Client: The target is a DUF2087 domain-containing protein from Microbacteriaceae: MSKFRPRDEYEALVYVIEFLARRHPAIDEDVIVGIVAEELERTSSVTVRSYIPELVERNTRRRLRDSVTPTAH

The starting nanobody, numbered sequentially along its chain, is: QVQLVESGGSLVQPGGSLRLSCAASGRTDDIAVYGWFRQAPGKEREFVAAINWDSGSTNYADSAKGRFTLSRDNTKNTVYLQMNSLKPDDTAVYYCAALDIYRESGRIKLYLYWGQGTQVTVSS

Structure prediction before any mutation:
């Protein structure tokens, strides 16, 4: 298993995860973390990294908005 | 598993200073980011500051900029939050968080660990 060493832009991911969890209290934090990981993976080939946290937040937020509210509506 | 233990929370007068510590133990080699959050009574938990372990790069909430400094101890898995010019609005339980980033079966996995918190009270 290869170790992954995140780049400097990743310090904002703690904020991103908590921000999204707070705005989507009906969604388990583990679900949010899983989506953030997928969106981060999609950026692995990008060389200019300064906007990665914003891109990950935006794309994760879009995916959360598109899902039906998880309560028994 | 990773355990996080905060310490240094205390009662101080407005304008005072405190230094919080967060000691990490367990499987800490892949912890990429440490952060501080806080929660005041009746409020939602809010971000305070985060530090990239390898580079030392930091990110601060607007309420912390210029007053709080996040640093690390290169010899241990410990981060510090130096809090200066404290105000009554800084009264909260302060939580340490650690973000583990690793690959499993070729995919990025994340896990976010939380400490139990340390109380900071700023009051005359």
């Amino acid at each position: 298993m290869s170790k992954f060493r995140p780049r400097d832009e990743y310090e904002a991911l703690v904020y991103v995860i908590e921000f999204l969890a707070r705005r989507h209290p009906a969604i388990d934090e583990d679900v949010i973390v899983g989506i953030v990981a997928e969106e981060l993976e999609r950026t692995s080939s990008v060389t200019v990294r300064s906007y990665i946290p914003e891109l990950v937040e935006r794309n994760t937020r879009r995916r959360l908005r598109d899902s039906v509210t998880p309560t028994a509506h | 598993q990773v355990q996080l233990v905060e310490s240094g929370g205390s009662l101080v007068q407005p304008g005072g200073s405190l230094r919080l510590s967060c000691a990490a133990s367990g499987r800490t080699d892949d912890i990429a980011v440490y952060g501080w959050f806080r929660q005041a009574p009746g409020k939602e938990r809010e971000f305070v500051a985060a530090i990239n372990w390898d580079s030392g790069s930091t990110n601060y909430a607007d309420s912390a900029k210029g007053r709080f400094t996040l640093s690390r101890d290169n010899t241990k898995n410990t981060v510090y939050l130096q809090m200066n010019s404290l105000k009554p609005d800084d009264t909260a339980v302060y939580y340490c968080a650690a973000l583990d980033i690793y690959r499993e079966s070729g995919r990025i996995k994340l896990y976010l660990y939380w400490g139990q918190g340390t109380q900071v009270t700023v009051s005359s």

Consultant: Every structure and outcome here is a prediction, with no binding measurements behind it.

Client: The first step changes the binder's Asp29 to Thr in CDR1 and Tyr111 to Ser in CDR3. What happens?

Consultant: The modelled interaction gets much stronger, and this becomes the template for further substitutions. Position 29 moves its backbone hydrogen bond from target Arg5 to Lys3, which also gains a salt bridge with binder Asp54. Ser111 grazes target Val33, whereas the tyrosine had no stable contact. Either substitution could be responsible.

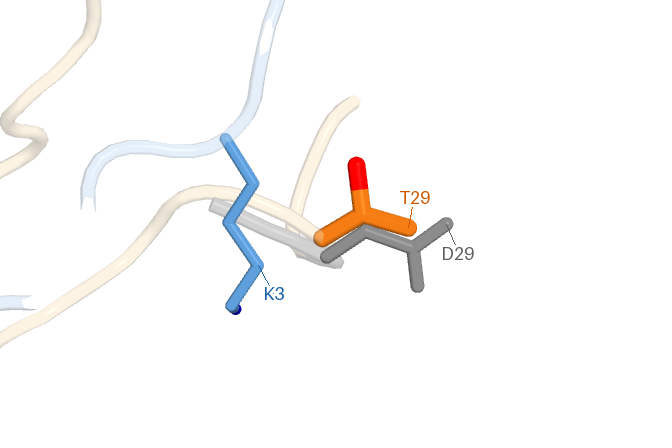
Asp29 to Thr near target Lys3, with the old side chain gray, the new one orange and target residues blue. Only one of the repeated predictions is pictured each time, with dashes for its possible hydrogen bonds; some don't hold up in repeat predictions, and the text doesn't count them.

Client: What about Ala50 to His in CDR2?

Consultant: Predicted affinity is far lower, so alanine stays. It rests against target Glu11; histidine adds a hydrogen bond to that residue's backbone and reaches target Val14. However, the links from binder Thr29 and Asp54 to target Lys3 vanish, suggesting that the ring's bulk disturbs the fit.

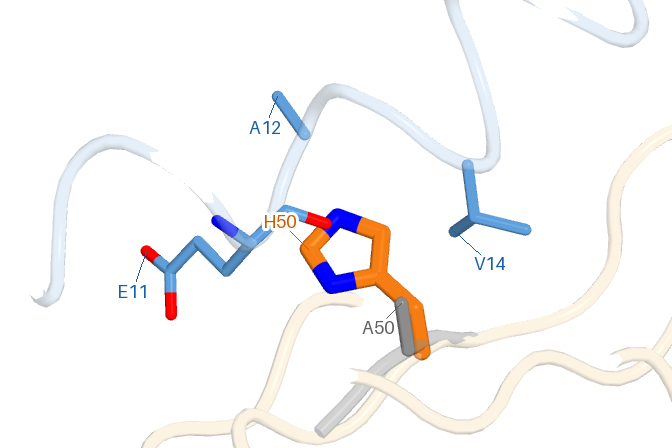
Ala50 to His beside target Glu11, Ala12 and Val14.

Client: And returning Thr29 to Asp, with Ser105 to Gly in CDR3?

Consultant: Predicted binding is about the same, and the template stands. Position 105 has no lasting contact either way, while positions 29 and 54 both let go of target Lys3. Those links therefore look dispensable, and may not explain the earlier outcomes.

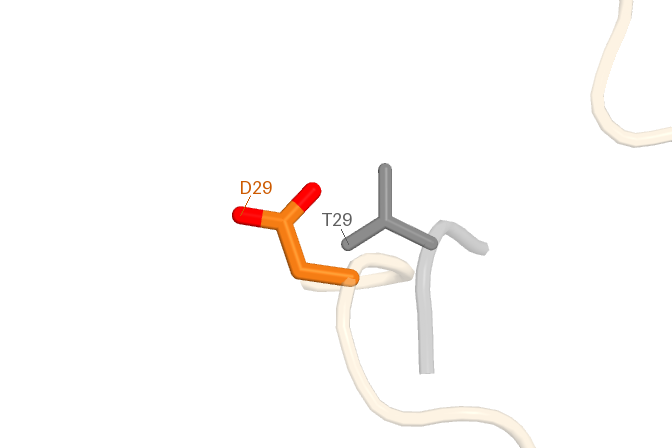
Thr29 to Asp, with no target residue close enough to draw.

Client: How does Val33 to Ala in CDR1 fare?

Consultant: It is predicted to stabilize the complex and joins the template. Valine lay against target Glu11 and Val14, while alanine meets target Tyr10. Binder Ala32 also moves onto Tyr10, and binder Asn52 gains a hydrogen bond to Glu11, though binder Ser55 and Ser57 leave target Asp8. The smaller side chain probably lets the loop settle against this helix.

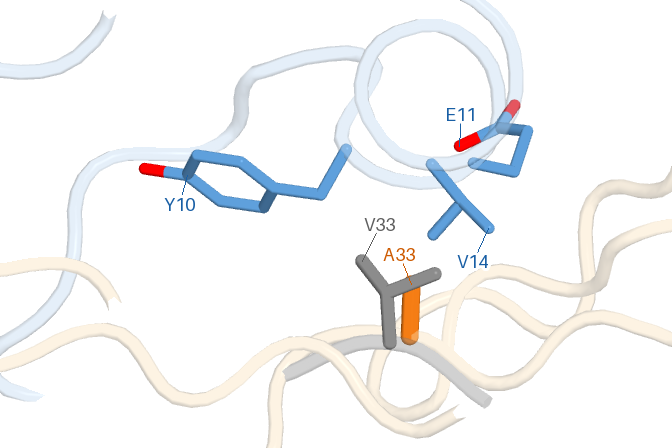
Val33 to Ala among target Tyr10, Glu11 and Val14.

Client: What does Arg103 to Phe do in CDR3?

Consultant: It is predicted to weaken binding sharply and is dropped. Arginine leans on target Phe4 and forms a salt bridge with target Glu41; phenylalanine keeps neither contact. A long, positive side chain seems to suit this acidic spot.

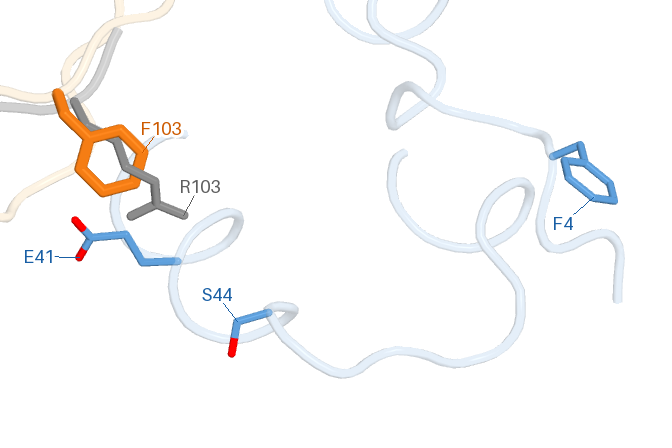
Arg103 to Phe near target Phe4, Glu41 and Ser44.

Client: Suppose CDR3 takes Ile101 to Met, Arg103 to Leu and Ile108 to Tyr together?

Consultant: That comes out far behind in the prediction, with no reliable placement on the target, so the template holds. There, Ile101 touches target Tyr10, and Ile108 nestles against target Ala37, Leu40 and Glu41. Losing Arg103's salt bridge again is a plausible cause, but the substitutions cannot be separated.

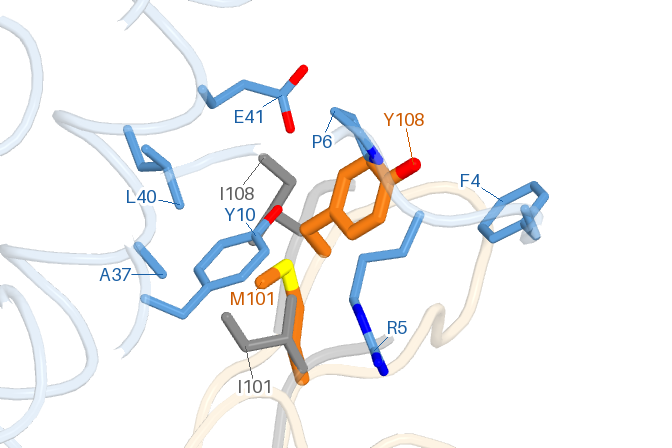
Ile108 to Tyr and Ile101 to Met, overlaid on the earlier pose near target Tyr10, Ala37, Leu40 and Glu41.

Client: Next, Gly35 to Lys in CDR1 with Leu110 to Gly in CDR3?

Consultant: The pair is predicted to destabilize the complex severely and is not kept. No trustworthy pose emerges. Gly35 sits just within reach of target Val14, where lysine may not fit, and glycine at 110 removes the side chain covering target Val36 and Ala37.

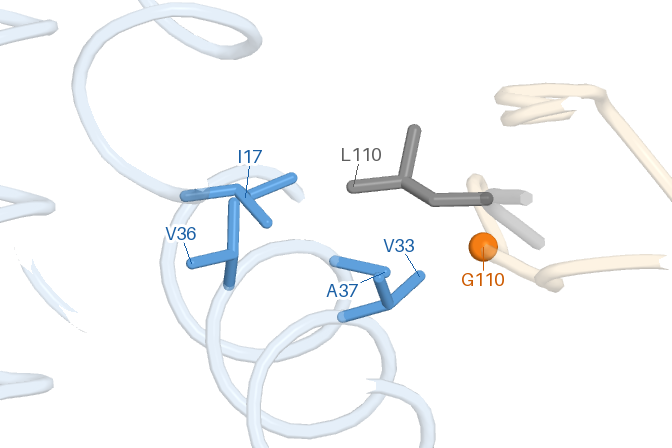
Leu110 to Gly facing target Ile17, Val33, Val36 and Ala37.

Client: How about Ala32 to Asp and Ala33 to Met in CDR1?

Consultant: The modelled interaction gets much weaker, so both alanines remain. The new residues still touch target Tyr10, and methionine also reaches Glu11 and Val14, as valine did. Meanwhile, framework residues Phe37 and Arg45 lose their packing against target Glu18. Renewed bulk at 33 may be the trouble, or a negative charge at 32.

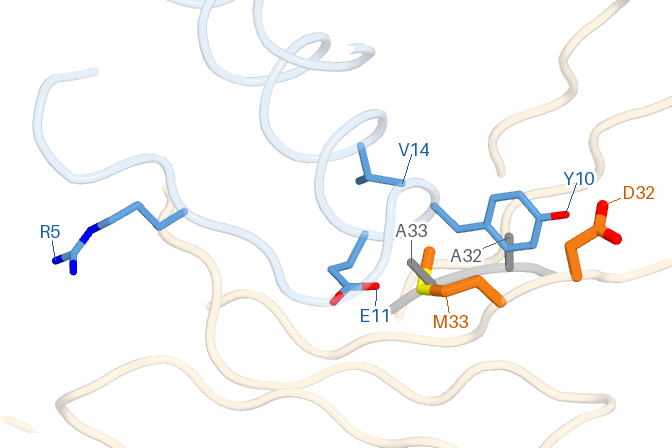
Ala33 to Met and Ala32 to Asp near target Arg5, Tyr10, Glu11 and Val14.

Client: What comes of Ile101 to Tyr, Tyr102 to Leu and Ser111 to Asn, all in CDR3?

Consultant: Predicted affinity is higher, and all three enter the template. Isoleucine touched only target Tyr10, whereas Tyr101 spreads across Arg5, Pro6 and Tyr10, as a broad aromatic ring can. Position 102 still has no settled contact, and 111 still skims target Val33. Tyr101 is the likeliest contributor, though its effect is not isolated.

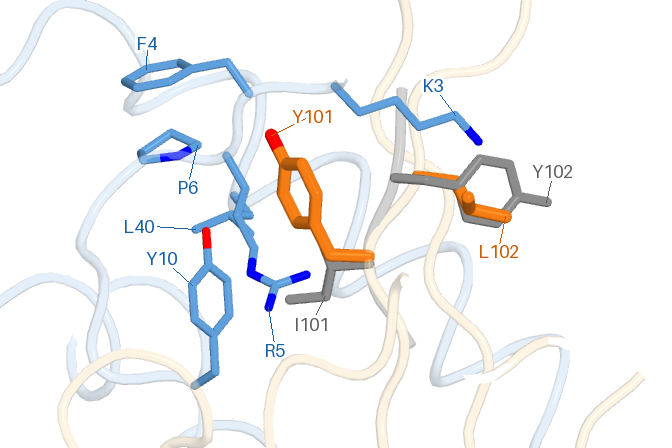
Ile101 to Tyr and Tyr102 to Leu, with target residues including Arg5, Pro6 and Tyr10.

Client: And Leu110 to Ile on its own?

Consultant: Binding is predicted to weaken greatly, so leucine is retained. Leucine lies on target Val36 and Ala37, while the isoleucine variant finds no dependable pose. The two are equally large and hydrophobic, so shape probably matters: isoleucine branches closer to the backbone.

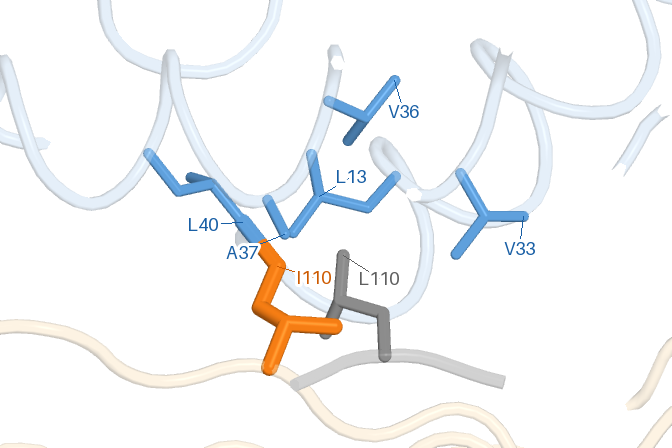
Leu110 to Ile near target Val33, Val36, Ala37 and Leu40.

Client: What follows from Asn59 to Arg in CDR2 and Leu99 to Tyr in CDR3?

Consultant: The complex is predicted to be strongly destabilized, and neither is adopted. Asn59 only brushes target Glu11 and Ala12, and Leu99 presses on target Val14. The larger replacements might crowd that helix, but the pose is too uncertain to tell.

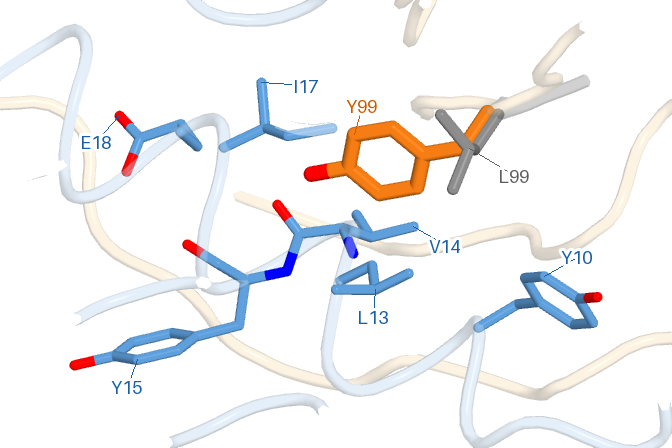
Leu99 to Tyr, overlaid on the earlier pose near target Leu13, Val14 and Ile17.

Client: Now Ile31 to Asp in CDR1, with Asn52 to Thr and Asp54 to Tyr in CDR2?

Consultant: This falls far behind the template in the prediction and is set aside. Ile31's backbone hydrogen bond and Asp54's salt bridge, both to target Arg5, disappear, as do Asn52's hydrogen bonds to target Asp8 and Glu11. The binder shifts, and its Phe37 trades target Glu18 for Tyr10 and Tyr15. These polar links may jointly hold its orientation.

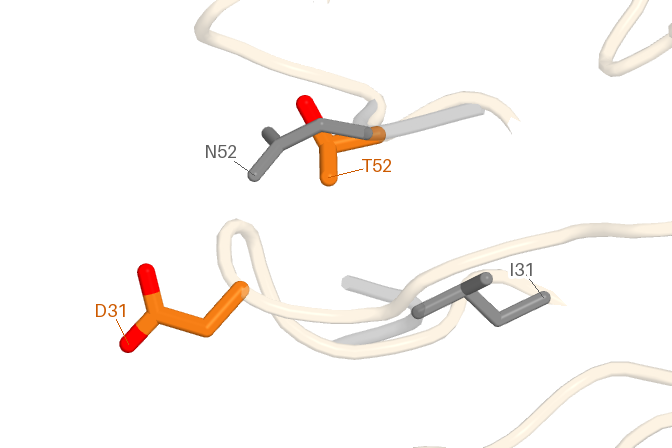
Asn52 to Thr and Ile31 to Asp, with the old binder overlaid on the new pose and no target residue close enough to draw.

Client: What if the only substitution is Asp54 to Phe?

Consultant: Predicted affinity drops steeply, so aspartate stays. The variant cannot be placed with confidence, and a neutral ring cannot supply the salt bridge to target Arg5. As with tyrosine, lost charge or added bulk could be the cause.

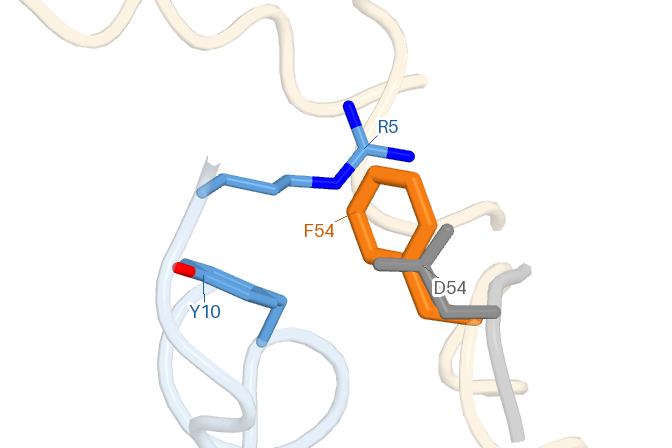
Asp54 to Phe, overlaid on the earlier pose near target Arg5 and Tyr10.

Client: How do Gly35 to Lys, Ile108 to Leu and Leu110 to Val do together?

Consultant: The modelled interaction becomes far weaker, leaving the template unchanged. In a shifted pose, Lys35 pairs with target Glu29, Leu108 moves its backbone hydrogen bond from target Glu41 to Ser44, and Val110 keeps target Ala37 but loses Val36. Binder Phe37 leaves target Val14 and Glu18. The new salt bridge apparently cannot make up for the displaced packing.

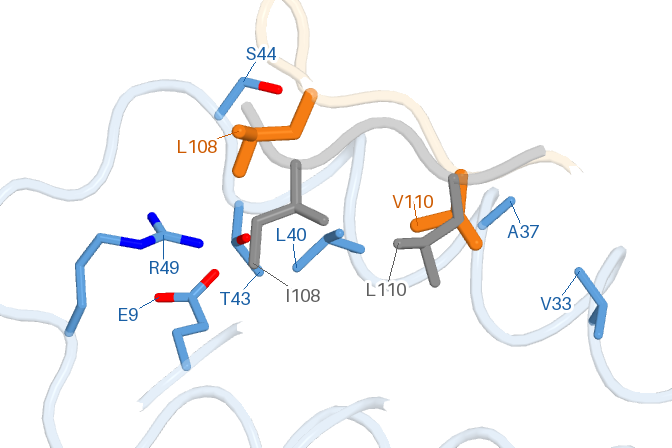
Ile108 to Leu and Leu110 to Val near target Ala37, Leu40 and Ser44, with the old binder overlaid on the new pose.

Client: And Leu99 to Val with Arg103 to Ser in CDR3?

Consultant: They are predicted to weaken binding heavily and are discarded. No convincing pose is found. Valine may be too short to replace leucine against target Val14, and serine cannot form a salt bridge with target Glu41.

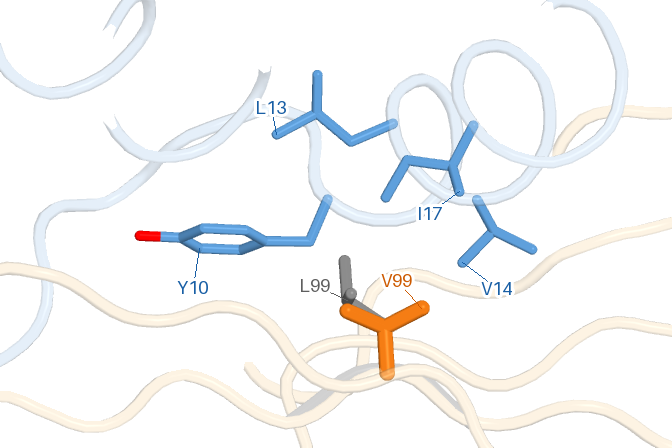
Leu99 to Val, overlaid on the earlier pose near target Leu13, Val14 and Ile17.

Client: What about Ala50 to Phe, Tyr101 to Phe and Ile108 to Arg?

Consultant: Predicted affinity is much lower, and the template stays. The pose is unreliable, so explanations are tentative. Position 50 again carries a ring beside target Glu11, position 101 loses its hydroxyl near target Arg5, Pro6 and Tyr10, and arginine brings charge to the hydrophobic patch at target Ala37 and Leu40.

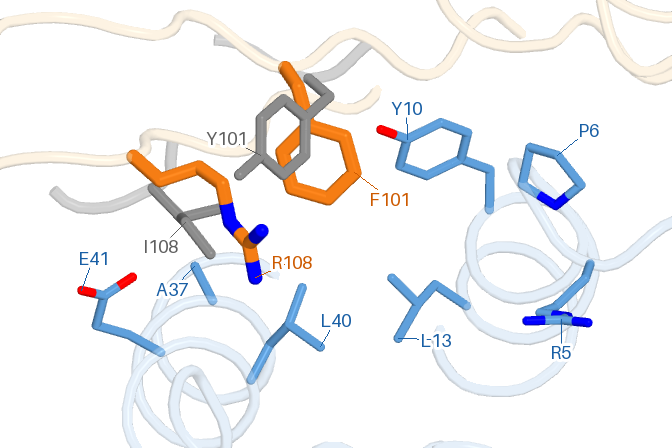
Tyr101 to Phe and Ile108 to Arg near target Pro6, Tyr10, Ala37, Leu40 and Glu41.

Client: What does Asn52 to Ser do in CDR2?

Consultant: The modelled interaction is essentially unchanged, and the template keeps asparagine. Serine gives up the hydrogen bonds to target Glu11 and the Asp8 backbone, and only just reaches Glu11. Those bonds seem to contribute less than their appearance suggests.

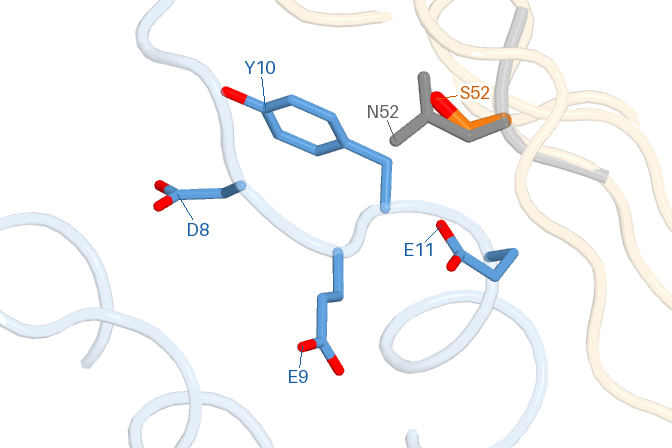
Asn52 to Ser beside target Asp8, Glu9, Tyr10 and Glu11.

Client: Which design is best overall?

Consultant: The template carrying Thr29, Ala33, Tyr101, Leu102 and Asn111 comes out far ahead of the start in the prediction, with a confidently modelled interface. Its sequence is: QVQLVESGGSLVQPGGSLRLSCAASGRTTDIAAYGWFRQAPGKEREFVAAINWDSGSTNYADSAKGRFTLSRDNTKNTVYLQMNSLKPDDTAVYYCAALDYLRESGRIKLNLYWGQGTQVTVSS

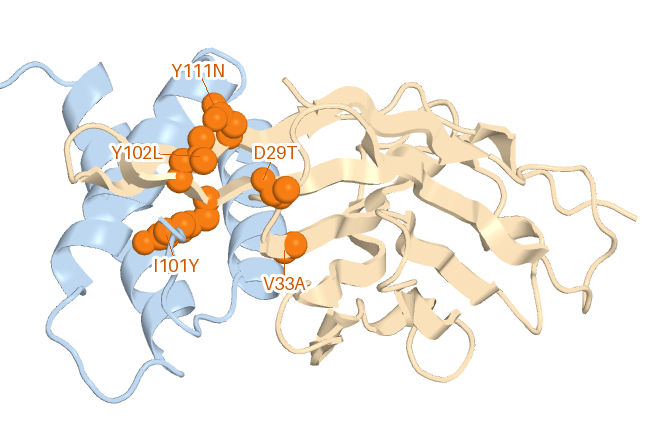
The final complex, with the target pale blue, the binder pale orange and side chains that differ from the start as orange spheres.

Client: So what does this target want from a binder?

Consultant: The predictions favor hydrophobic side chains fitted closely to its helices: binder Leu110 on target Val36 and Ala37 and, on less direct evidence, Ile108 on Leu40, Leu99 on Val14 and Tyr101 across Pro6 and Tyr10. They also favor complementary charges, with binder Arg103 facing target Glu41 and binder Asp54 facing target Arg5.

Small residues suit binder positions 33 and 50, and probably 35, beside the target helix bearing Tyr10, Glu11 and Val14. The framework contributes too, though it was never varied: its Phe37, Phe47 and Trp114 lie along that helix, while its Arg45 and Glu44 pair with target Glu18 and Arg22.

Binder positions 29, 52 and 105 appear more forgiving. The predictions argue against bulk at the small positions, neutral replacements at 54 and 103, and even a subtle change of shape at 110.